# Varying an antibody Fv against UPF0102 protein EBS_0418

The surface this antibody covers on the bacterial UPF0102 protein EBS_0418 is a loop bearing two prolines, a tryptophan and an aspartate, together with the preceding helix and nearby strands. All structures and effects here are computed rather than measured, with each outcome drawn from a comparison of predicted interfaces.

Target: MARTQQDGQRSERQAEDWLRSRGLVLVARNHRCRQGEIDLVMRDGDTLVFIEVRLRRHTGFGGAIASVDRRKQQRLIAAARHWLHRHPWDGPCRFDVVGLDGGQEPEWIRNAFDAG

Starting Fv: VH: EVQLVESGGGLVQPGGSLRLSCAASGFTIGYYKMNWVRQAPGKGLEWVGEIKSKVQGGTTHYAESVKGRFTISRDDSKNSLYLQMNSLKTEDTAVYYCARLTRQNYTDDPDGVPEQPWGQGTTVTVSS VL: DIVMTQTPLSLSVTPGQPASISCKSSQSLLHEDGYTFLNWVLQKPGQSPQRLIYEVSKRDSGVPDRFSGSGSGTDFTLKISRVEAEDVGVYYCMQQLGPTTFGQGTKLEIK

Modelled complex:
Amino acid sequence: MARTQQDGQRSERQAEDWLRSRGLVLVARNHRCRQGEIDLVMRDGDTLVFIEVRLRRHTGFGGAIASVDRRKQQRLIAAARHWLHRHPWDGPCRFDVVGLDGGQEPEWIRNAFDAG
Amino acid sequence: EVQLVESGGGLVQPGGSLRLSCAASGFTIGYYKMNWVRQAPGKGLEWVGEIKSKVQGGTTHYAESVKGRFTISRDDSKNSLYLQMNSLKTEDTAVYYCARLTRQNYTDDPDGVPEQPWGQGTTVTVSS
Amino acid sequence: DIVMTQTPLSLSVTPGQPASISCKSSQSLLHEDGYTFLNWVLQKPGQSPQRLIYEVSKRDSGVPDRFSGSGSGTDFTLKISRVEAEDVGVYYCMQQLGPTTFGQGTKLEIK
């Protein structure tokens, strides 16, 4: 397994564990389609949450949200729609971003962007 | 208190048009797939169509009996759902309900299954 | 579309006696995730429809335990162990595996 892939999997598991401690329930990991991928799919009560996990190297301007540009947002939206076509879900959805920097409490940005 | 209130029903001649509205309160309509269901006098319930949330693509799906004649739309900023009915037929005479028919899925949720609220209905009569 | 067929279409019951309503679907309502998307809906006289039973056999909040649902695949049953006056209305089976469809309805009356 490539080192960058191992780092990504560790970061996703760290984010998952932290989000579970905040009350979220895991639904799926690493959903992929031709147009994009989703790191985590989780439930926050009655809401389905599509989560992008970002590894931050430095404390900088913009934080984790700045690292998810419009092109990445569109790929996440496409992957979420693909997941929703395969799985029955009629309730609320949102997109969150979790930034990790290797020892600090995660940066959790709820409703980081909309589907539009 | 979750509420759905339909309006815009009335008497219209065959071939005519009518636009129904549904105002939602107590929840944010933009997060949900929404439905229209109708009930002809003395008859059973008939699903008319649905419109998905923006996250799901905002797409619509219709019963064959109304496809091509009816259009469902939403205005999430006004928390409202609409049904545009064109080329009306006497068979379209019914009480029209809007409803949030959220399906059960991924069911280990300790808060239980989603509610499925219905409005009170608005009456459409298509008659000469 | 998935066709839902109810029998009987009308039922007249002496208070305190049981009632049974059958519903058949034109295809299995079992989703690959393990859920069967079959509900029962009650429309009381002069009221909007309300869900009574979800996922074949699970009672909605406030529904008395004299109501029970059963079945699998394509064959489903709603039973009322002892019919009461408040149970009058029209009962619909409803599927949500595909685009929503309803059975024809079963009108329950008290003799």
């Amino acid at each position: 397994m490539a080192r960058t892939q191992q780092d990504g999997q560790r970061s996703e598991r760290q984010a998952e564990d932290w989000l579970r401690s905040r009350g979220l329930v895991l639904v799926a990991r690493n959903h992929r389609c031709r147009q994009g991928e989703i790191d985590l799919v989780m439930r926050d009560g009655d809401t389905l949450v599509f989560i992008e996990v970002r590894l931050r190297r430095h404390t900088g301007f913009g934080g984790a949200i700045a690292s998810v540009d419009r092109r990445k947002q569109q790929r996440l939206i496409a992957a979420a729609r693909h997941w929703l076509h395969r799985h029955p879900w009629d309730g609320p959805c949102r997109f969150d971003v979790v930034g990790l920097d290797g020892g600090q409490e995660p940066e959790w940005i709820r409703n980081a962007f909309d589907a539009g | 208190e979750v509420q759905l209130v339909e309006s815009g029903g009335g008497l219209v001649q065959p071939g005519g048009s009518l636009r129904l509205s549904c105002a939602a309160s107590g929840f944010t309509i933009g997060y949900y797939k929404m439905n229209w269901v109708r009930q002809a006098p003395g008859k059973g319930l008939e699903w008319v169509g649905e419109i998905k949330s923006k996250v799901q693509g905002g797409t619509t799906h219709y019963a064959e009996s109304v496809k091509g004649r009816f259009t469902i739309s939403r205005d999430d900023s006004k928390n409202s759902l609409y049904l545009q009915m064109n080329s009306l037929k006497t068979e379209d005479t019914a009480v029209y309900y809007c409803a949030r028919l959220t399906r059960q899925n991924y069911t280990d949720d300790p808060d239980g299954v989603p509610e499925q609220p219905w409005g009170q209905g608005t009456t459409v009569t298509v008659s000469s | 579309d998935i066709v839902m067929t109810q029998t009987p279409l009308s039922l007249s019951v002496t208070p305190g006696q049981p009632a049974s309503i059958s519903c058949k679907s034109s295809q299995s309502l079992l989703h690959e995730d393990g859920y069967t998307f079959l509900n029962w809906v009650l429309q009381k006289p002069g009221q909007s429809p309300q869900r009574l039973i979800y996922e074949v056999s699970k009672r909605d909040s406030g529904v008395p335990d004299r109501f029970s649902g059963s079945g699998s695949g394509t064959d489903f049953t709603l039973k009322i162990s002892r019919v009461e006056a408040e149970d009058v209305g029209v009962y619909y089976c409803m599927q949500q595996l595909g685009p929503t469809t309803f059975g024809q309805g079963t009108k329950l009356e008290i003799k």

Antibody residues carry H: for the heavy chain or L: for the light chain, and target residues have no prefix. Numbering is sequential along each chain. Each variant is built on and compared with the current lead, initially the starting Fv.

## 1. H:Lys54→His

If you make H:Lys54→His, predicted binding stays about where it was. In CDR-H2, the lysine rests against Ala115 and hydrogen-bonds to Arg81 through its backbone. Histidine keeps that bond and gives up the Ala115 contact, which apparently matters little. The lead retains lysine.

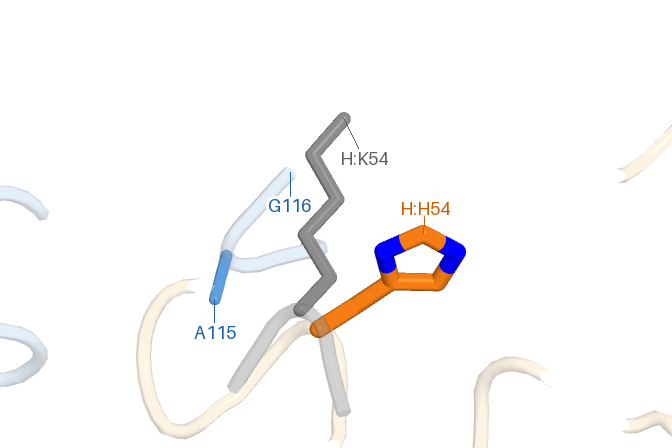
H:Lys54→His beside Ala115 and Gly116, with the old side chain gray, the new one orange and target residues blue. These views use one predicted model apiece and draw its polar contacts as dashes; the text goes by what most predictions agree on, which may be fewer bonds.

## 2. H:Tyr106→Asn

The H:Tyr106→Asn variant has lower modelled affinity than the current lead. This CDR-H3 tyrosine lies against Val27, Trp83 and Trp89, with its backbone bonded to Arg43. Asparagine makes no lasting contact, probably being too short and polar for this hydrophobic patch. A new salt bridge between H:Lys54 and Asp114 does not compensate.

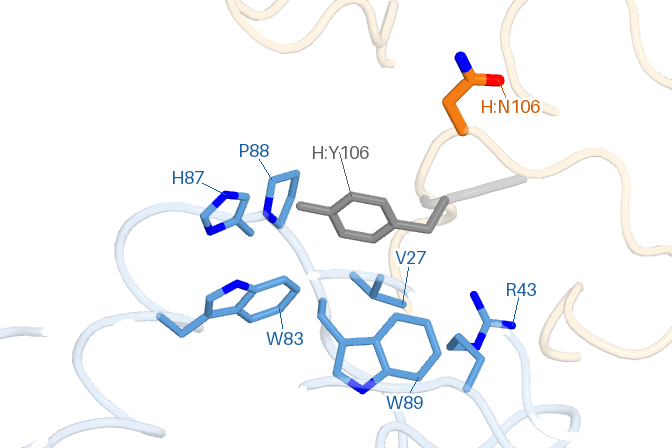
H:Tyr106→Asn with Val27, Arg43, Trp83 and Trp89.

## 3. H:Tyr32→Met

Modelling H:Tyr32→Met suggests poorer binding. The CDR-H1 tyrosine covers Gly91 and Pro92, where exposed backbone and a proline ring offer a natural seat for an aromatic face. The methionine variant cannot be placed reliably, so loss of that fit is only a plausible explanation.

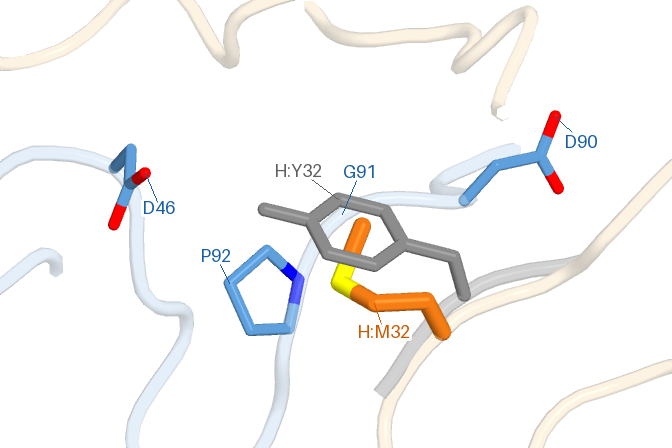
H:Tyr32→Met next to Gly91 and Pro92.

## 4. L:His31→Val

Our model suggests that L:His31→Val severely hinders recognition of the target. The CDR-L1 histidine sits against Pro88, as does L:Phe37. A short, branched valine may be unable to reach the proline, though the variant's pose is too uncertain to tell.

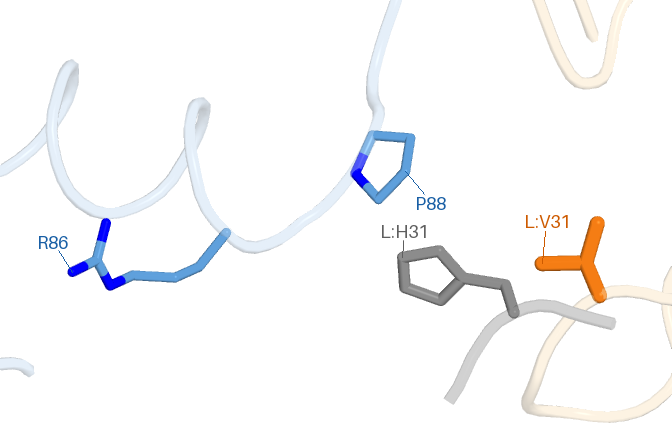
L:His31→Val near Arg86 and Pro88.

## 5. H:Arg103→Met

After H:Arg103→Met, predicted affinity is far lower. This CDR-H3 arginine lies along Pro88 and Asp90, holding the aspartate through both a salt bridge and a backbone hydrogen bond. Methionine cannot supply the charge, a likely cause of the drop, but the variant yields no dependable structure to inspect.

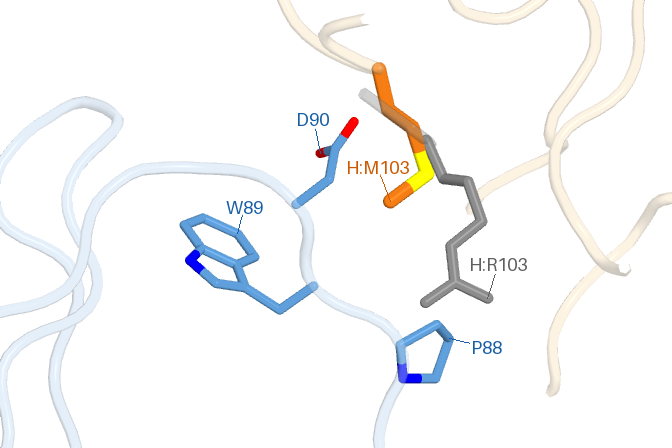
H:Arg103→Met alongside Pro88, Trp89 and Asp90.

## 6. H:Asn105→Pro

Once H:Asn105→Pro is in the sequence, affinity is expected to be much higher. The CDR-H3 asparagine touches Trp89 and hydrogen-bonds to the backbone of Pro88. Proline gives up that bond and nestles against both rings.

New hydrogen bonds also appear: H:Gln56 to Asp90, H:Gln104 to the backbone of Asp46, and a main-chain pairing of H:Arg103 with Asp90. Proline probably contributes both a nonpolar surface and a restricted backbone that positions its neighbours. This variant becomes the current lead.

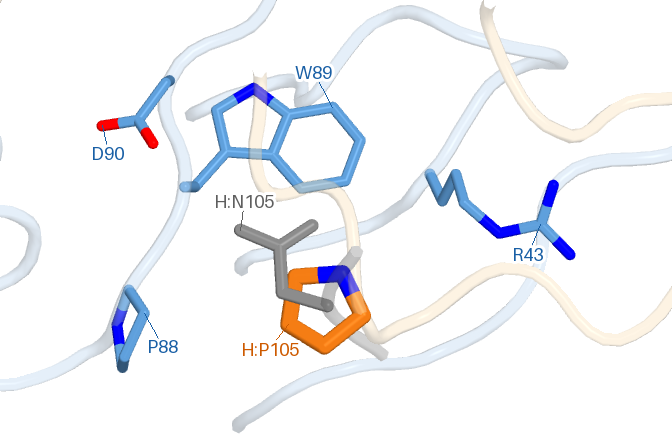
H:Asn105→Pro with Arg43, Pro88, Trp89 and Asp90.

## 7. H:Gln104→Phe

If you make H:Gln104→Phe in the new lead, predicted binding goes down. The CDR-H3 glutamine contacts Trp89 and Gly91 while bonding to the Asp46 backbone. Phenylalanine keeps Trp89 and leans on Arg43 and Asp46, but its ring cannot make that bond. This partly charged spot seems to prefer an amide, although contacts elsewhere shift too.

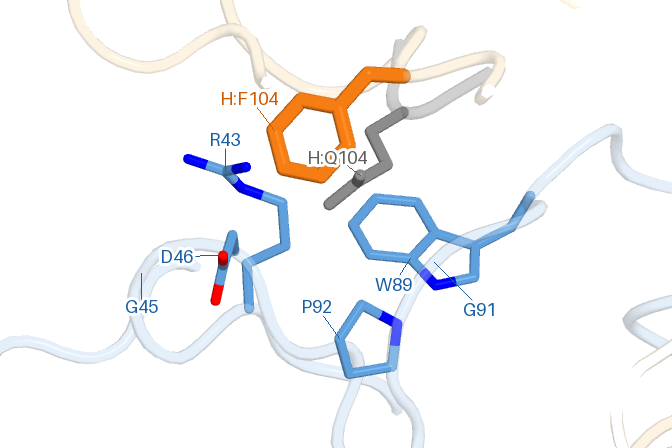
H:Gln104→Phe among Arg43, Asp46, Trp89 and Gly91.

## 8. H:Tyr106→Leu

The computed affinity of H:Tyr106→Leu falls far below that of the current lead. Tyrosine here touches Val27 and Trp89 and makes a backbone bond to Arg43, whereas leucine finds no stable contact. The main-chain pairing of H:Arg103 with Asp90 also disappears. Since both leucine and asparagine fall short, the patch probably needs the reach and flat face of a ring, beyond simple hydrophobicity.

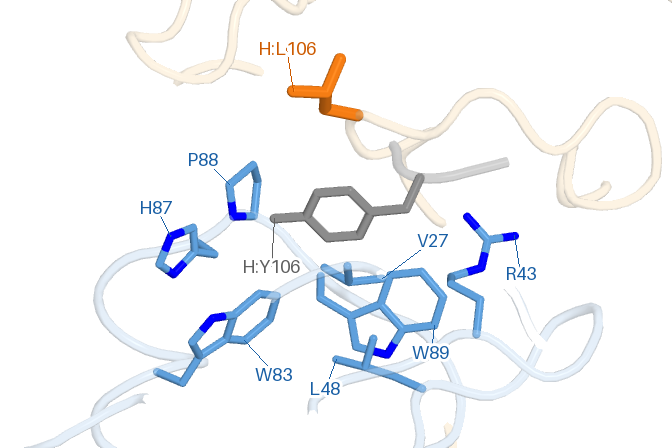
H:Tyr106→Leu with Val27, Arg43, Trp83 and Trp89.

## 9. H:Tyr32→His

The calculation for H:Tyr32→His points to poorer binding. Histidine still meets Pro92 but no longer covers Gly91, and H:Gln56 loses its hydrogen bonds to Trp89 and Asp90. Together with the methionine result, this suggests that a broad aromatic side chain best spans the glycine and proline.

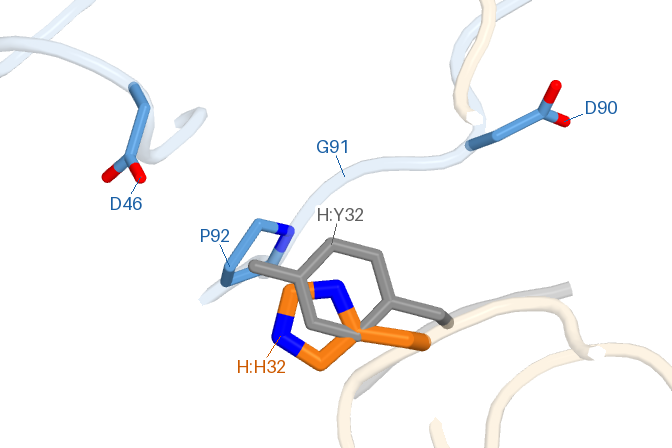
H:Tyr32→His beside Asp90, Gly91 and Pro92.

## 10. H:Arg103→Ser

In the model, H:Arg103→Ser greatly impairs recognition. Serine can hydrogen-bond to Asp90, but the salt bridge, the main-chain pairing and the packing along Pro88 and Asp90 are gone. A small polar partner for the aspartate appears to be no substitute for a long, charged one.

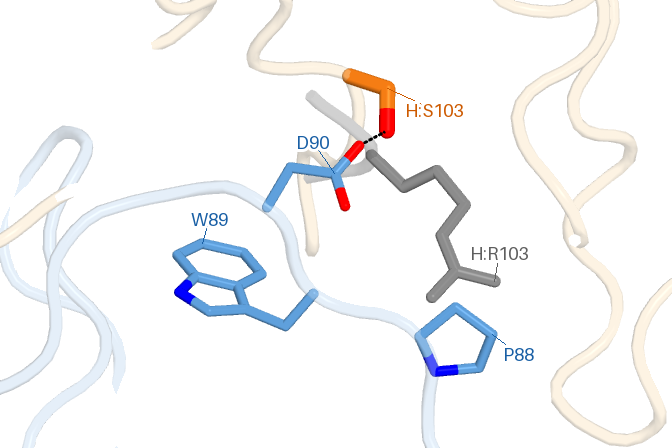
H:Arg103→Ser next to Pro88, Trp89 and Asp90.

## 11. H:Thr107→Glu

After H:Thr107→Glu, expected affinity is lower. This CDR-H3 threonine only grazes Arg43, and glutamate does the same, forming no salt bridge despite the opposite charge. The local contacts do not explain the loss, though repulsion from nearby Asp46 is a possibility.

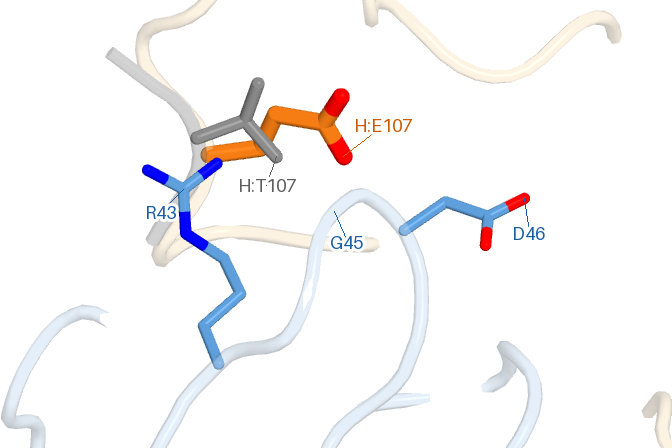
H:Thr107→Glu near Arg43, Gly45 and Asp46.

## 12. L:His31→Val

With L:His31→Val now placed in the lead carrying H:Pro105, affinity is again predicted to be far lower. In this background the histidine both touches Pro88 and hydrogen-bonds to the backbone of Arg86, a bond that a valine side chain cannot make. The variant's pose remains uncertain, but the same result in both backgrounds argues that this light-chain contact matters.

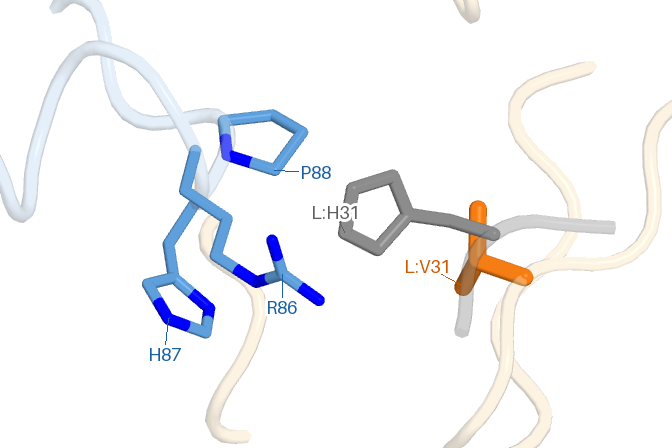
L:His31→Val, laid onto the earlier design's pose, with Arg86, His87 and Pro88.

## 13. H:Tyr31→Asp

If you make H:Tyr31→Asp, modelled binding goes up. Both side chains contact Pro92 from CDR-H1, so a ring seems dispensable here, unlike at neighbouring H:Tyr32. H:Gln56 trades its hydrogen bonds for contact with Leu84, and H:Lys54 leaves Ala115, but the same shifts occur in variants that fare worse. The contacts therefore leave the gain unexplained. The swap joins H:Pro105 in the current lead.

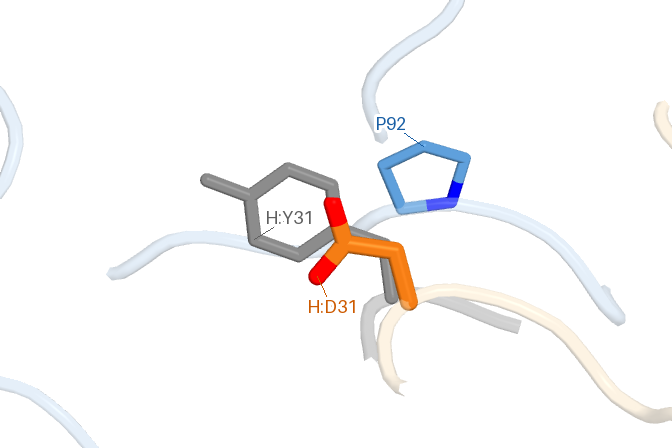
H:Tyr31→Asp beside Pro92.

## 14. H:Arg103→Phe

The H:Arg103→Phe variant has much lower predicted affinity than the current lead. Phenylalanine lies against Pro88, Trp89 and Asp90 and keeps a backbone hydrogen bond to the aspartate, yet it loses the salt bridge and the main-chain pairing. Methionine, serine and phenylalanine differ widely in shape, so their shared lack of positive charge is the simplest explanation.

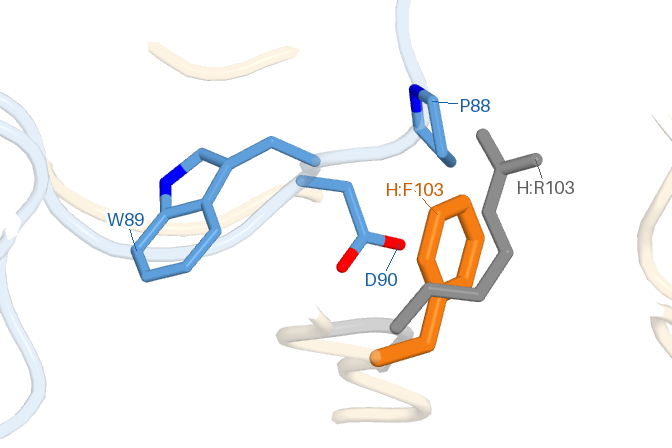
H:Arg103→Phe with Pro88, Trp89 and Asp90.

## 15. H:Gly57→Leu

Modelling H:Gly57→Leu suggests better binding. The CDR-H2 glycine scarcely reaches Arg81 on the target helix, while leucine settles against it, plausibly along the nonpolar stem of the arginine. That added surface seems to outweigh the loss of the H:Lys54 backbone bond to Arg81 and of the H:Val55 contacts with Cys93 and Phe95. The swap is carried into the current lead.

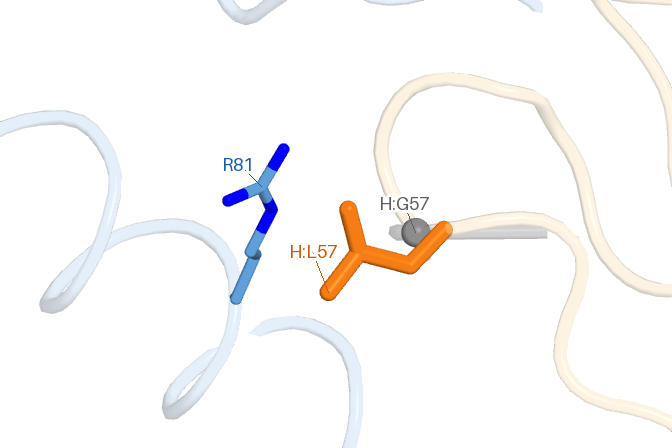
H:Gly57→Leu next to Arg81.

## 16. H:Pro105→Glu

Our model suggests that H:Pro105→Glu hinders recognition. Proline fits against Pro88 and Trp89 and, in this lead, bonds to Arg43 through its backbone. Glutamate merely brushes His87, Pro88 and Trp89. H:Arg103 also loses its main-chain pairing with Asp90, and H:Gln104 lets go of Arg43 and Gly91, consistent with proline organizing the loop. New links from L:Glu32 to Arg86 and from H:Tyr106 to Arg43 do not make up the difference, and proline stays.

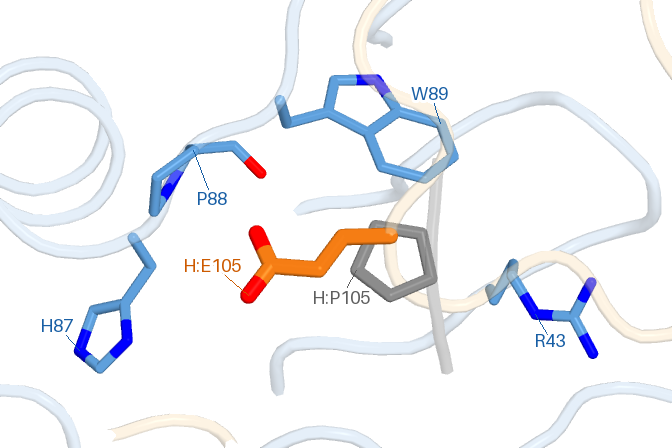
H:Pro105→Glu with Arg43, His87, Pro88 and Trp89.

## What this target wants from a binder

The best design of the series is H:Tyr31→Asp/H:Gly57→Leu/H:Asn105→Pro. It is predicted to bind far better than the starting Fv, and its interface is modelled with confidence.

Final Fv: VH: EVQLVESGGGLVQPGGSLRLSCAASGFTIGDYKMNWVRQAPGKGLEWVGEIKSKVQLGTTHYAESVKGRFTISRDDSKNSLYLQMNSLKTEDTAVYYCARLTRQPYTDDPDGVPEQPWGQGTTVTVSS VL: DIVMTQTPLSLSVTPGQPASISCKSSQSLLHEDGYTFLNWVLQKPGQSPQRLIYEVSKRDSGVPDRFSGSGSGTDFTLKISRVEAEDVGVYYCMQQLGPTTFGQGTKLEIK

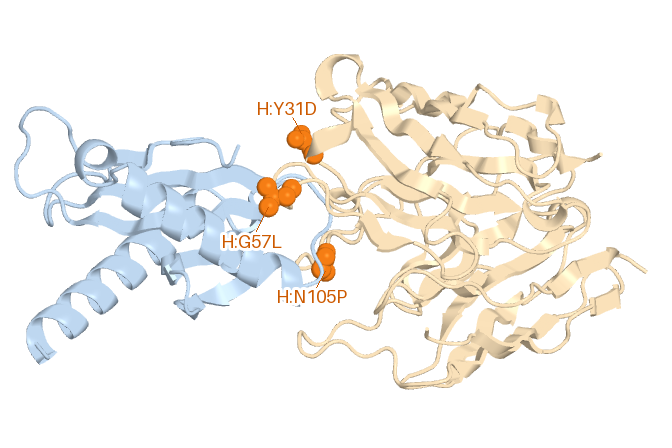
The whole final complex, with the target pale blue, the binder pale orange and side chains that differ from the start as orange spheres.

The predictions favor a binder built around the target loop from Pro88 to Pro92. Asp90 calls for positive charge, supplied by H:Arg103 and by H:Lys33, which is not varied here. Around it, the target's rings pair best with rings: H:Pro105 on Pro88 and Trp89, H:Tyr106 on the patch of Val27, Trp83 and Trp89, H:Tyr32 across Gly91 and Pro92, and L:His31 on Pro88. H:Gln104 adds an amide for the Asp46 backbone. At the rim, the models prefer H:Leu57 to glycine against Arg81 and, for unclear reasons, H:Asp31 to tyrosine.

The largest predicted penalties come from neutralizing H:Arg103 or putting aliphatic side chains in place of H:Tyr106 or L:His31. The models also disfavor a smaller residue at H:Tyr32, phenylalanine at H:Gln104, and glutamate at H:Pro105 or H:Thr107, even with Arg43 close by.